# Editing a minibinder against endoribonuclease YbeY

The target was endoribonuclease YbeY from Planctomycetota.

Target sequence: MNEFSIDIADRQTCLVLDEPRLREAVVRVLTEERVHAANISLALVDDAEIHRVNREFLGHDYPTDVISFRLDENGGQKSEVRSQKSEAGGHQAVEPPNDSSFLPPSSFLLHPSLEGELIVSTETALREAAAHGWSPQDEVMLYLVHGLLHLCGYDDLTDEARPAMRVRERDILAGWQLIPTGLEA

Starting binder sequence: MSNKTAQEKLEQMAEFLELFQQLRGTPEFKKLYNELSLLIFKLKRLIFQALGAAKKPGGKEKVEKIFEENEKLFAEFEKTLAILKEIAKSQ

Folding the sequences together gives this model.
């Protein structure tokens, strides 16, 4: 039994989206990656909105198709990949003072579940889909799978990690018969 | 300006997450979520940051600094929490 909560916000107008299909994709990817509990928040937006988010959160003005944030005790940032400290993950906290009058309420919020946020541009999908020979809705599925794999710990920042992530993306998409044709990767 | 203690603010943050979970799937929540999703993303990041800081040595001071540095966002949090409470109460 999985414990997935999936919240989808459709904030764009250029594509007609199939929210049940998007929801099913999240469940399948997380299940296949052996995630047992997760809260996933997905927002479908236009280029203007994702550009604003990218500038506000990452301080960089570049085109992007999907932004992902994995939430943790530091508030969650994609920029953790840039910081070597996130790679160390195993930092042991010093024992807190014995002041029991200041404790977080119930701490259930920090038990092990995947907390992820995804922001996907449908206008980018509209422009880029032709290169893969599939629909813009299929391109959104690629961005969703890509973002979900990042939340699950896959990495495409190094030459060693990138091929494994790309193979996994292709395998997952093929399970829905989504096989890009224009570029024949 | 706010006289709430850091502990009281953290309790409100935990309440926010509980209401979020409780209201998931209702039509009124879906409407709110579509409109406010990106703000809610920011609020959840602030919540996780504050709750995480509270567990570390010197947590009270760390949490107080987080709230001082995010006064505008915490005001949005309070407004959004009030909306969630009204949704929960109305149906």
């Amino acid at each position: 039994m999985n414990e997935f909560s999936i919240d989808i916000a459709d904030r764009q107008t250029c594509l007609v989206l199939d929210e049940p299909r998007l929801r099913e994709a999240v469940v399948r990817v997380l299940t296949e990656e052996r995630v047992h509990a997760a809260n996933i928040s997905l927002a479908l937006v236009d280029d203007a909105e994702i550009h604003r988010v990218n500038r506000e959160f990452l301080g960089h003005d570049y085109p992007t198709d999907v932004i992902s944030f994995r939430l943790d005790e530091n508030g969650g940032q994609k920029s953790e990949v840039r910081s070597q400290k996130s790679e160390a993950g195993g930092h042991q906290a010093v024992e807190p003072p014995n002041d029991s009058s200041f404790l977080p309420p119930s701490s259930f919020l920090l038990h092990p579940s995947l907390e992820g946020e995804l922001i996907v541009s449908t206008e980018t999908a509209l422009r880029e889909a032709a290169a893969h020979g599939w629909s813009p809705q299929d391109e959104v599925m690629l961005y969703l799978v890509h973002g979900l794999l990042h939340l699950c710990g896959y990495d495409d920042l190094t030459d060693e990690a990138r091929p494994a992530m790309r193979v996994r993306e292709r395998d997952i998409l093929a399970g829905w018969q989504l096989i890009p044709t224009g570029l024949e990767a | 300006m706010s006289n709430k203690t850091a502990q009281e603010k953290l309790e409100q943050m935990a309440e926010f997450l509980e209401l979020f979970q409780q209201l998931r799937g209702t039509p009124e929540f879906k409407k709110l979520y579509n409109e406010l999703s990106l703000l809610i993303f920011k609020l959840k990041r602030l919540i996780f940051q504050a709750l995480g800081a509270a567990k570390k040595p010197g947590g009270k001071e760390k949490v107080e600094k987080i709230f001082e540095e995010n006064e505008k966002l915490f005001a949005e949090f309070e407004k959004t929490l009030a909306i969630l409470k009204e949704i929960a109460k109305s149906q």

All structures and binding outcomes here were computed predictions, and none was measured.

## E18K+Q21L

The first candidate changed the binder's helix 1, where E18 had no steady target contact and Q21 only grazed the target's S5 and N39. It was predicted to bind more weakly than the starting design, which remained the reference, the best design so far. Neither new side chain settled against the target, so the contacts offered little explanation.

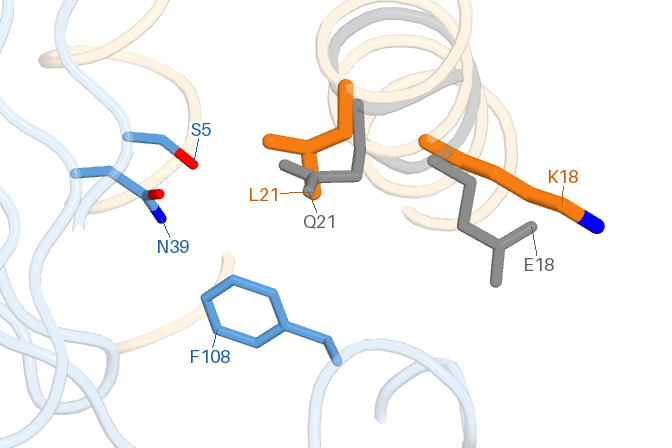
E18K+Q21L near target S5, N39 and F108, with old side chains in gray, new ones in orange and target residues in blue. Each close-up shows one of several predicted models, with close polar atoms joined by dashes; only those that persist from model to model count as bonds in the text.

## L10M+R24H+A54L

Binder L10 rested on target F102 and P105, and A54, in helix 2, on F102 and P104. The binder's loop residue R24 hydrogen-bonded to target S5 and formed a salt bridge with D7.

The result was a large predicted loss. M10 added target F108 and L54 kept the old partners, while H24 lost S5 and held D7 through a hydrogen bond. Losing the charge pair or crowding position 54 may have hurt, but the edits were not separated.

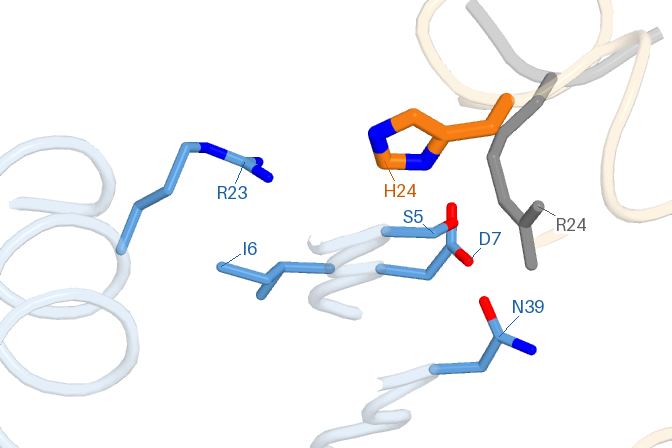
R24H beside target S5, I6 and D7.

## L10G+R24Y

This candidate removed the binder side chain lying on target F102 and P105, and put tyrosine in place of the arginine paired with target D7. It was expected to be a much weaker binder, and no reliable binding arrangement emerged. Glycine offers no side chain for packing and tends to loosen helices, which may have contributed.

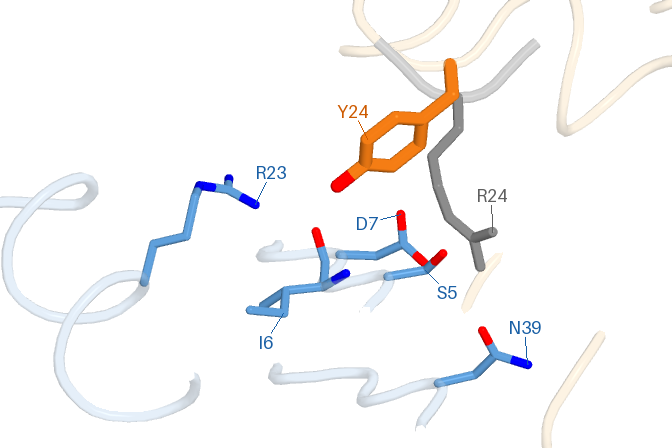
R24Y overlaid on the reference pose near target S5 and D7.

## Q7E+A14Y+F41R

In helix 1, Q7 touched target F102 and bonded to the L103 backbone, while A14 met target P105. In helix 2, F41 covered the target's strand residues S41, L42, A43, E117 and I119.

Predicted binding fell sharply, and the complex could not be modelled with confidence. Burying arginine's charge on a largely nonpolar patch was a plausible cause, though either other edit could have mattered.

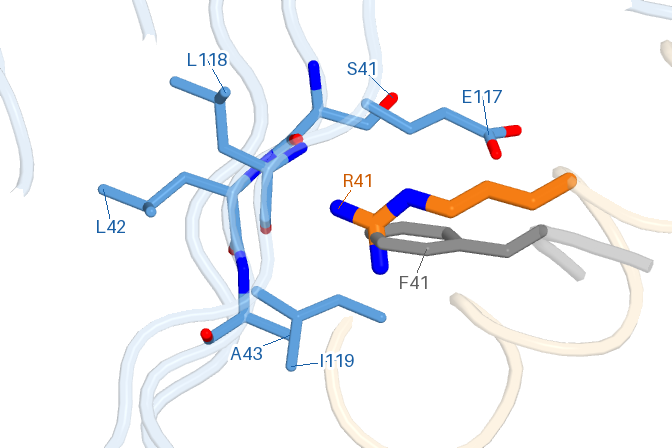
F41R overlaid on the reference pose among target S41, L42, A43, E117 and I119.

## L17Y+K30Y

Binder L17, in helix 1, had no steady partner. K30, in helix 2, bonded to the target's I8 backbone and paired with E19, close to the positive R23.

A large predicted loss followed. Y17 gained hydrogen bonds to target N39 and E115 and leaned on F108, but Y30 retained only a hydrogen bond to E19. Binder F20 and R24 also stopped packing against target D7. The new contacts perhaps could not repay the loss of lysine's charge and backbone bond.

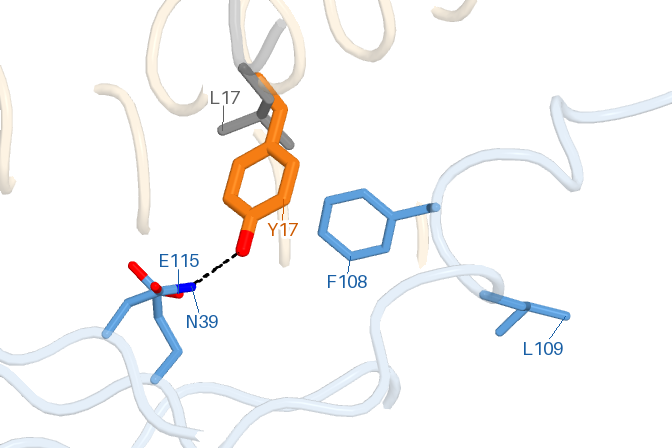
L17Y with target N39, F108 and E115.

## L38F+Q49E

Both edits fell in helix 2, where L38 lay against target R11, E49 and I119, and Q49 brushed target G75. The candidate was a poorer predicted binder.

The new glutamate still only skimmed G75. F38 traded leucine's partners for target V53, and binder F41 moved from target S41, L42 and A43 toward F57 and F69. The ring at 38 may have been too bulky for the original fit.

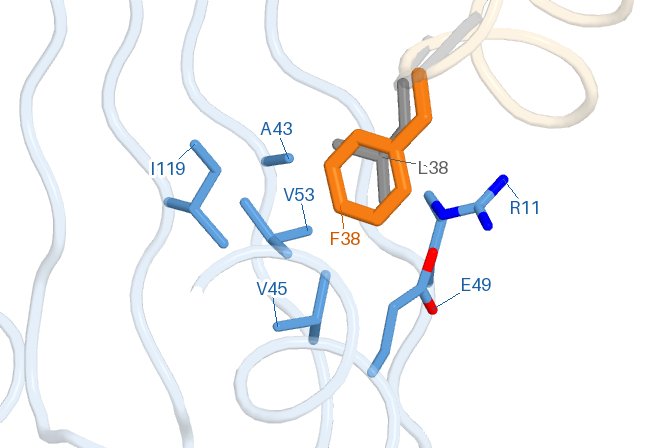
L38F among target R11, E49, V53 and I119.

## Y33F+P57G

Binder Y33, in helix 2, lay across target D7, I8 and A9, while the loop residue P57 lightly touched target E95 and P97. This pair was predicted to bind more tightly and became the reference.

F33 kept the same partners without tyrosine's hydroxyl. The backbone of G57 bonded to target E95, and that of binder G59 to target N98. A more flexible loop may have allowed these bonds, or phenylalanine may have been easier to bury. Neither edit was tested alone.

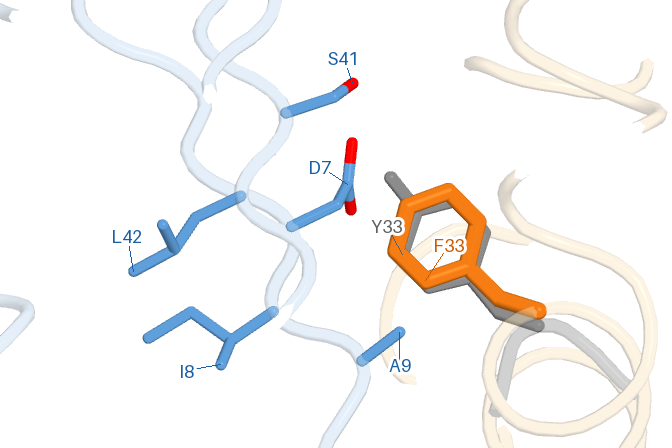
Y33F against target D7, I8 and A9.

## F20Y+N34L+F48M

In the new reference, F20 of helix 1 touched target D7. Along helix 2, N34 hydrogen-bonded to target D10 and R11, and F48 sat against target L71, D72, F108 and E115.

The candidate was predicted to bind far more weakly, with no dependable placement on the target. Leucine's side chain cannot hydrogen-bond and methionine lacks a broad ring, so either could have removed useful support.

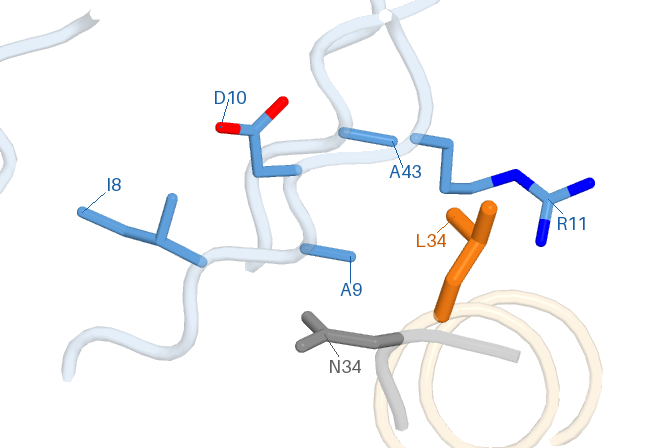
N34L overlaid on the reference pose beside target D10 and R11.

## L51F+K60R

Binder L51, in helix 2, contacted target P105 and F108, and K60, in helix 3, lay on target F102. Predicted binding was essentially unchanged, so the reference stayed. R60 added a salt bridge to target D99, but F51 lost P105, and binder L17 and F48 lost F108. The gains and losses may have cancelled.

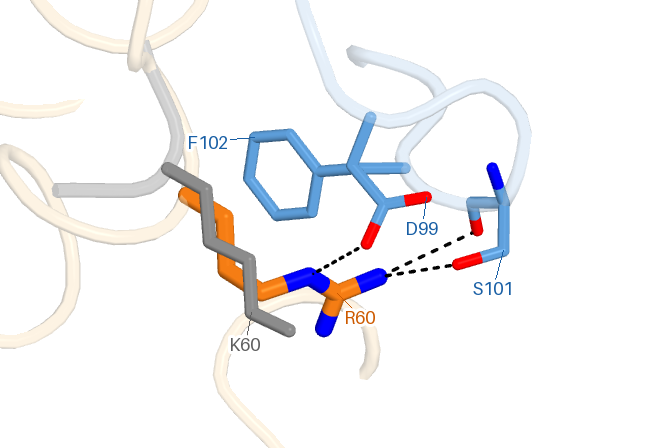
K60R with target D99, S101 and F102.

## Q7K+K60E

Binder Q7 and K60 both rested on target F102, and Q7 also touched L103 and bonded to its backbone. The candidate was expected to bind about as well as the reference and was not kept. K7 barely reached F102, whereas E60 still lay against it. Apparently neither glutamine's bond nor a positive charge at 60 was essential.

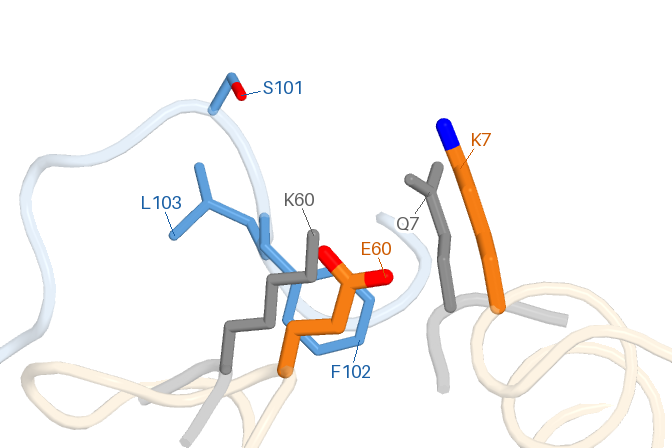
Q7K+K60E around target S101, F102 and L103.

## F20K+N34W

Lysine replaced the binder ring beside target D7, and tryptophan replaced the asparagine bonded to target D10 and R11. This made a much poorer predicted binder.

K20 formed a salt bridge with D7, and W34 preserved the old hydrogen bonds. However, binder K30 and R45 lost their salt bridges to target E19 and E117, respectively. Accommodating the large indole ring may have disturbed the seating of helix 2.

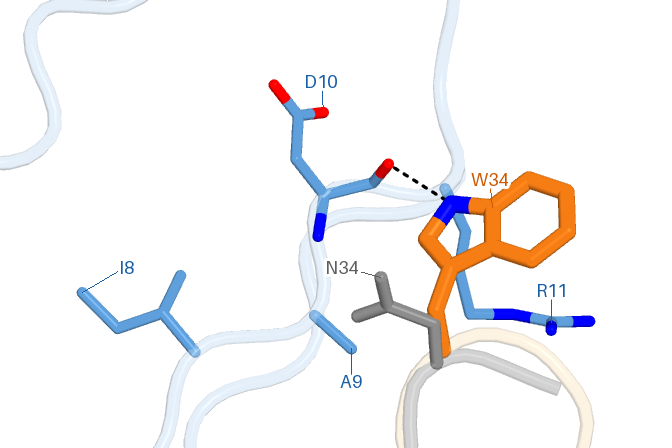
N34W beside target A9, D10 and R11.

## E35Q+L38K+F48E

Along helix 2, E35's backbone bonded to target R11, L38 met target E49 and I119, and F48 covered the patch around target L71 and F108. The predicted loss was large, and the binder's position became uncertain. Putting charges in place of hydrophobic packing residues was the likeliest explanation.

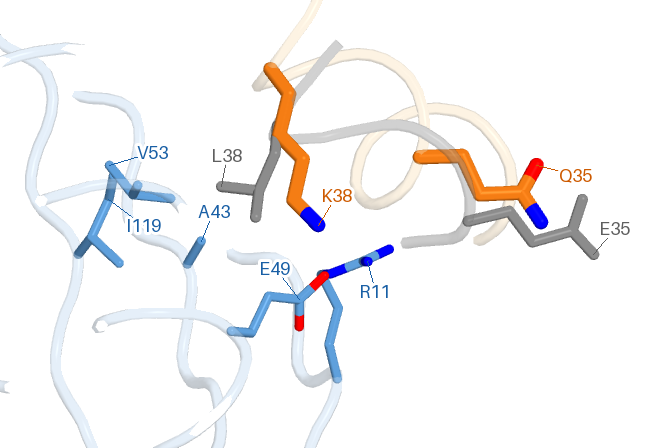
L38K and E35Q overlaid on the reference pose near target R11, E49 and I119.

## L38F+R45Y+A54N

Binder L38 touched target E49 and I119. Further along helix 2, R45 lay on target F57, F69 and L71 while pairing with E117, and A54 contacted target N98, F102 and P104.

The candidate was expected to be a weaker binder, and its pose shifted. F38 again moved to target V53, Y45 kept F57 and F69 without the salt bridge, and N54 held only F102. The repeat suggested that leucine fitted position 38 better, although every edit gave up contacts.

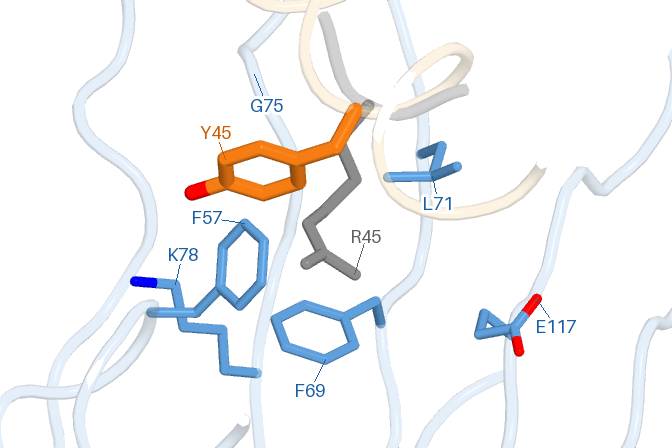
R45Y among target F57, F69, L71 and E117.

## F48Y+K60S

A hydroxyl was added to binder F48, which faced target L71, D72, F108 and E115, and serine replaced K60 on target F102. Predicted binding held roughly level, and the reference was retained.

Y48 hydrogen-bonded to target H111 and E115, and S60 still touched F102, but binder R45 lost its salt bridge. Position 48 seemed to tolerate a polar addition when the ring remained.

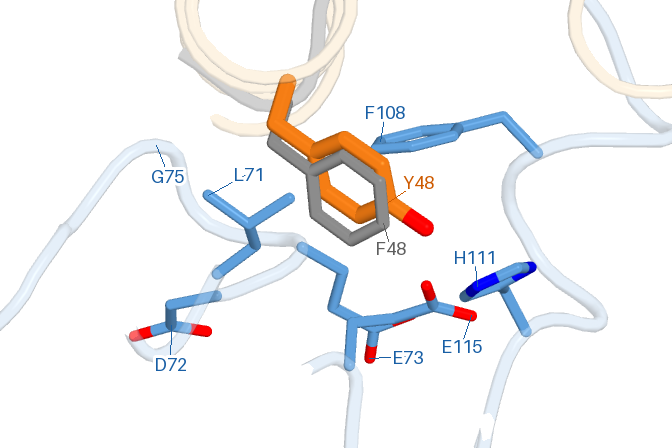
F48Y with target L71, F108, H111 and E115.

## R24H+F41M+K60R

Binder R24 engaged target S5 and D7, F41 covered target S41, A43, E117 and I119, and K60 lay on target F102. The combination brought a predicted gain and was carried forward as the reference.

H24 packed against target S5 and I6 and bonded to D7. M41 kept phenylalanine's partners and added target L42, while R60 added a salt bridge to target D99 and a hydrogen bond to S101.

Flexible, nonpolar methionine may have followed the strand surface better than a rigid ring. Still, no edit could take sole credit, and with other companions R24H had appeared in a large predicted loss and K60R in a tie.

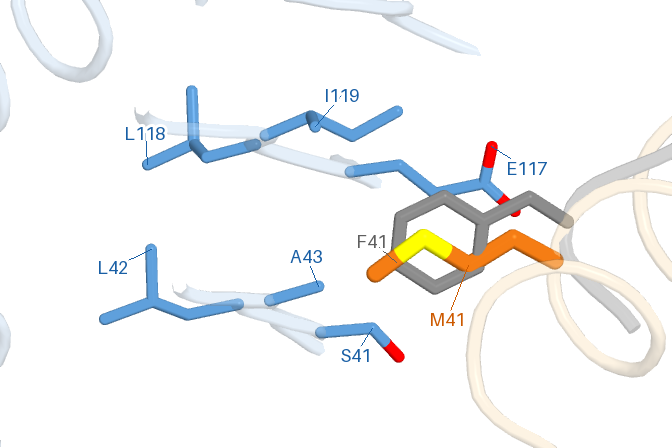
F41M against target S41, L42, A43, E117 and I119.

## F20R+F29Y+L51F

Binder F20 now only skimmed target D7 and S41, F29 in helix 2 grazed D7, and L51 rested on target P105 and F108. There was no appreciable predicted change, so the edits were dropped.

R20 paired with D7 and bonded to target S5 and N39, while Y29 and F51 kept the old contacts. The added polar bonds may only have replaced similar bonds to water.

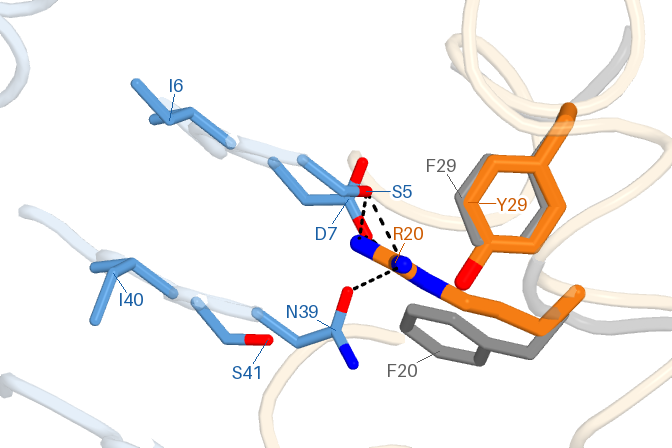
F20R and F29Y near target S5, D7 and N39.

## F33G+K44F+L51W

In helix 2, F33 lay across target D7, I8, A9 and S41, K44 paired with target E115, and L51 met target P105 and F108. The candidate was predicted to bind much more weakly, and no trustworthy complex was obtained. Removing a ring, abandoning a salt bridge and inserting bulky tryptophan could each have contributed.

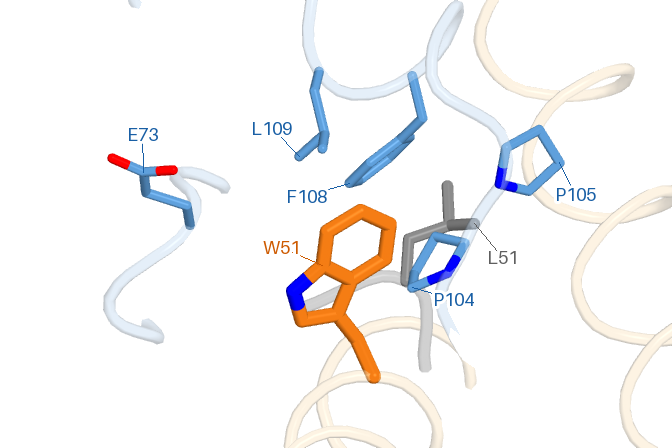
L51W overlaid on the reference pose near target P104, P105 and F108.

## The final design: R24H+Y33F+F41M+P57G+K60R

The best design combined Y33F+P57G with R24H+F41M+K60R. It had a confidently modelled interface and was expected to be a stronger binder than the start.

Final sequence: MSNKTAQEKLEQMAEFLELFQQLHGTPEFKKLFNELSLLIMKLKRLIFQALGAAKKGGGREKVEKIFEENEKLFAEFEKTLAILKEIAKSQ

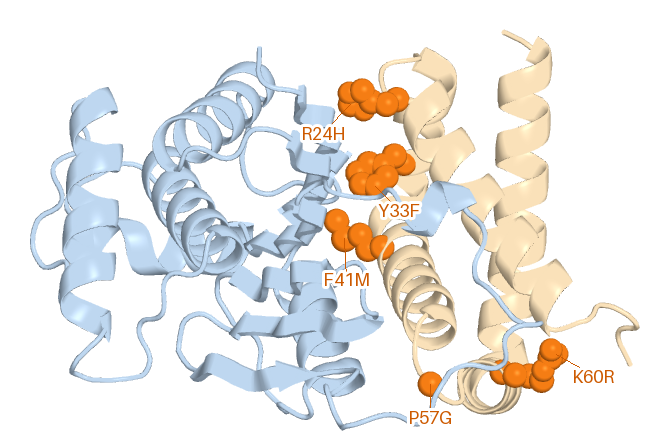
The final complex, with the target in pale blue, the binder in pale orange and side chains that differ from the start as orange spheres.

## What this target wanted from a binder

The predictions favored a nonpolar face on helix 2, with binder F33, L38, M41 and an aromatic ring at 48 laid against the target's strands. Positive side chains flanked that face: binder K30, K44 and R45 paired with target E19, E115 and E117, respectively. Nearby, the favored design kept a compact, polar N34 by target R11 and a hydrogen-bond donor at 24 for target D7.

The target's loop supplied another patch. Binder A6, Q7, L10 and V63 gathered around its F102, while binder A14, L51 and A54 met its P104 or P105. The best predicted binder added flexible G57 near target E95 and an R60 that reached target D99, although position 60 tolerated several side chains.

Because edits always came in groups, the cautions remained inferences. The predictions disfavored candidates with charges at binder positions 38, 41 or 48, glycine at 10 or 33, tyrosine in place of K30 or R45, or larger or greasier residues at 34, 38 or 54. Extra polar contacts did not reliably improve predicted binding, and both gains came with the nonpolar face preserved.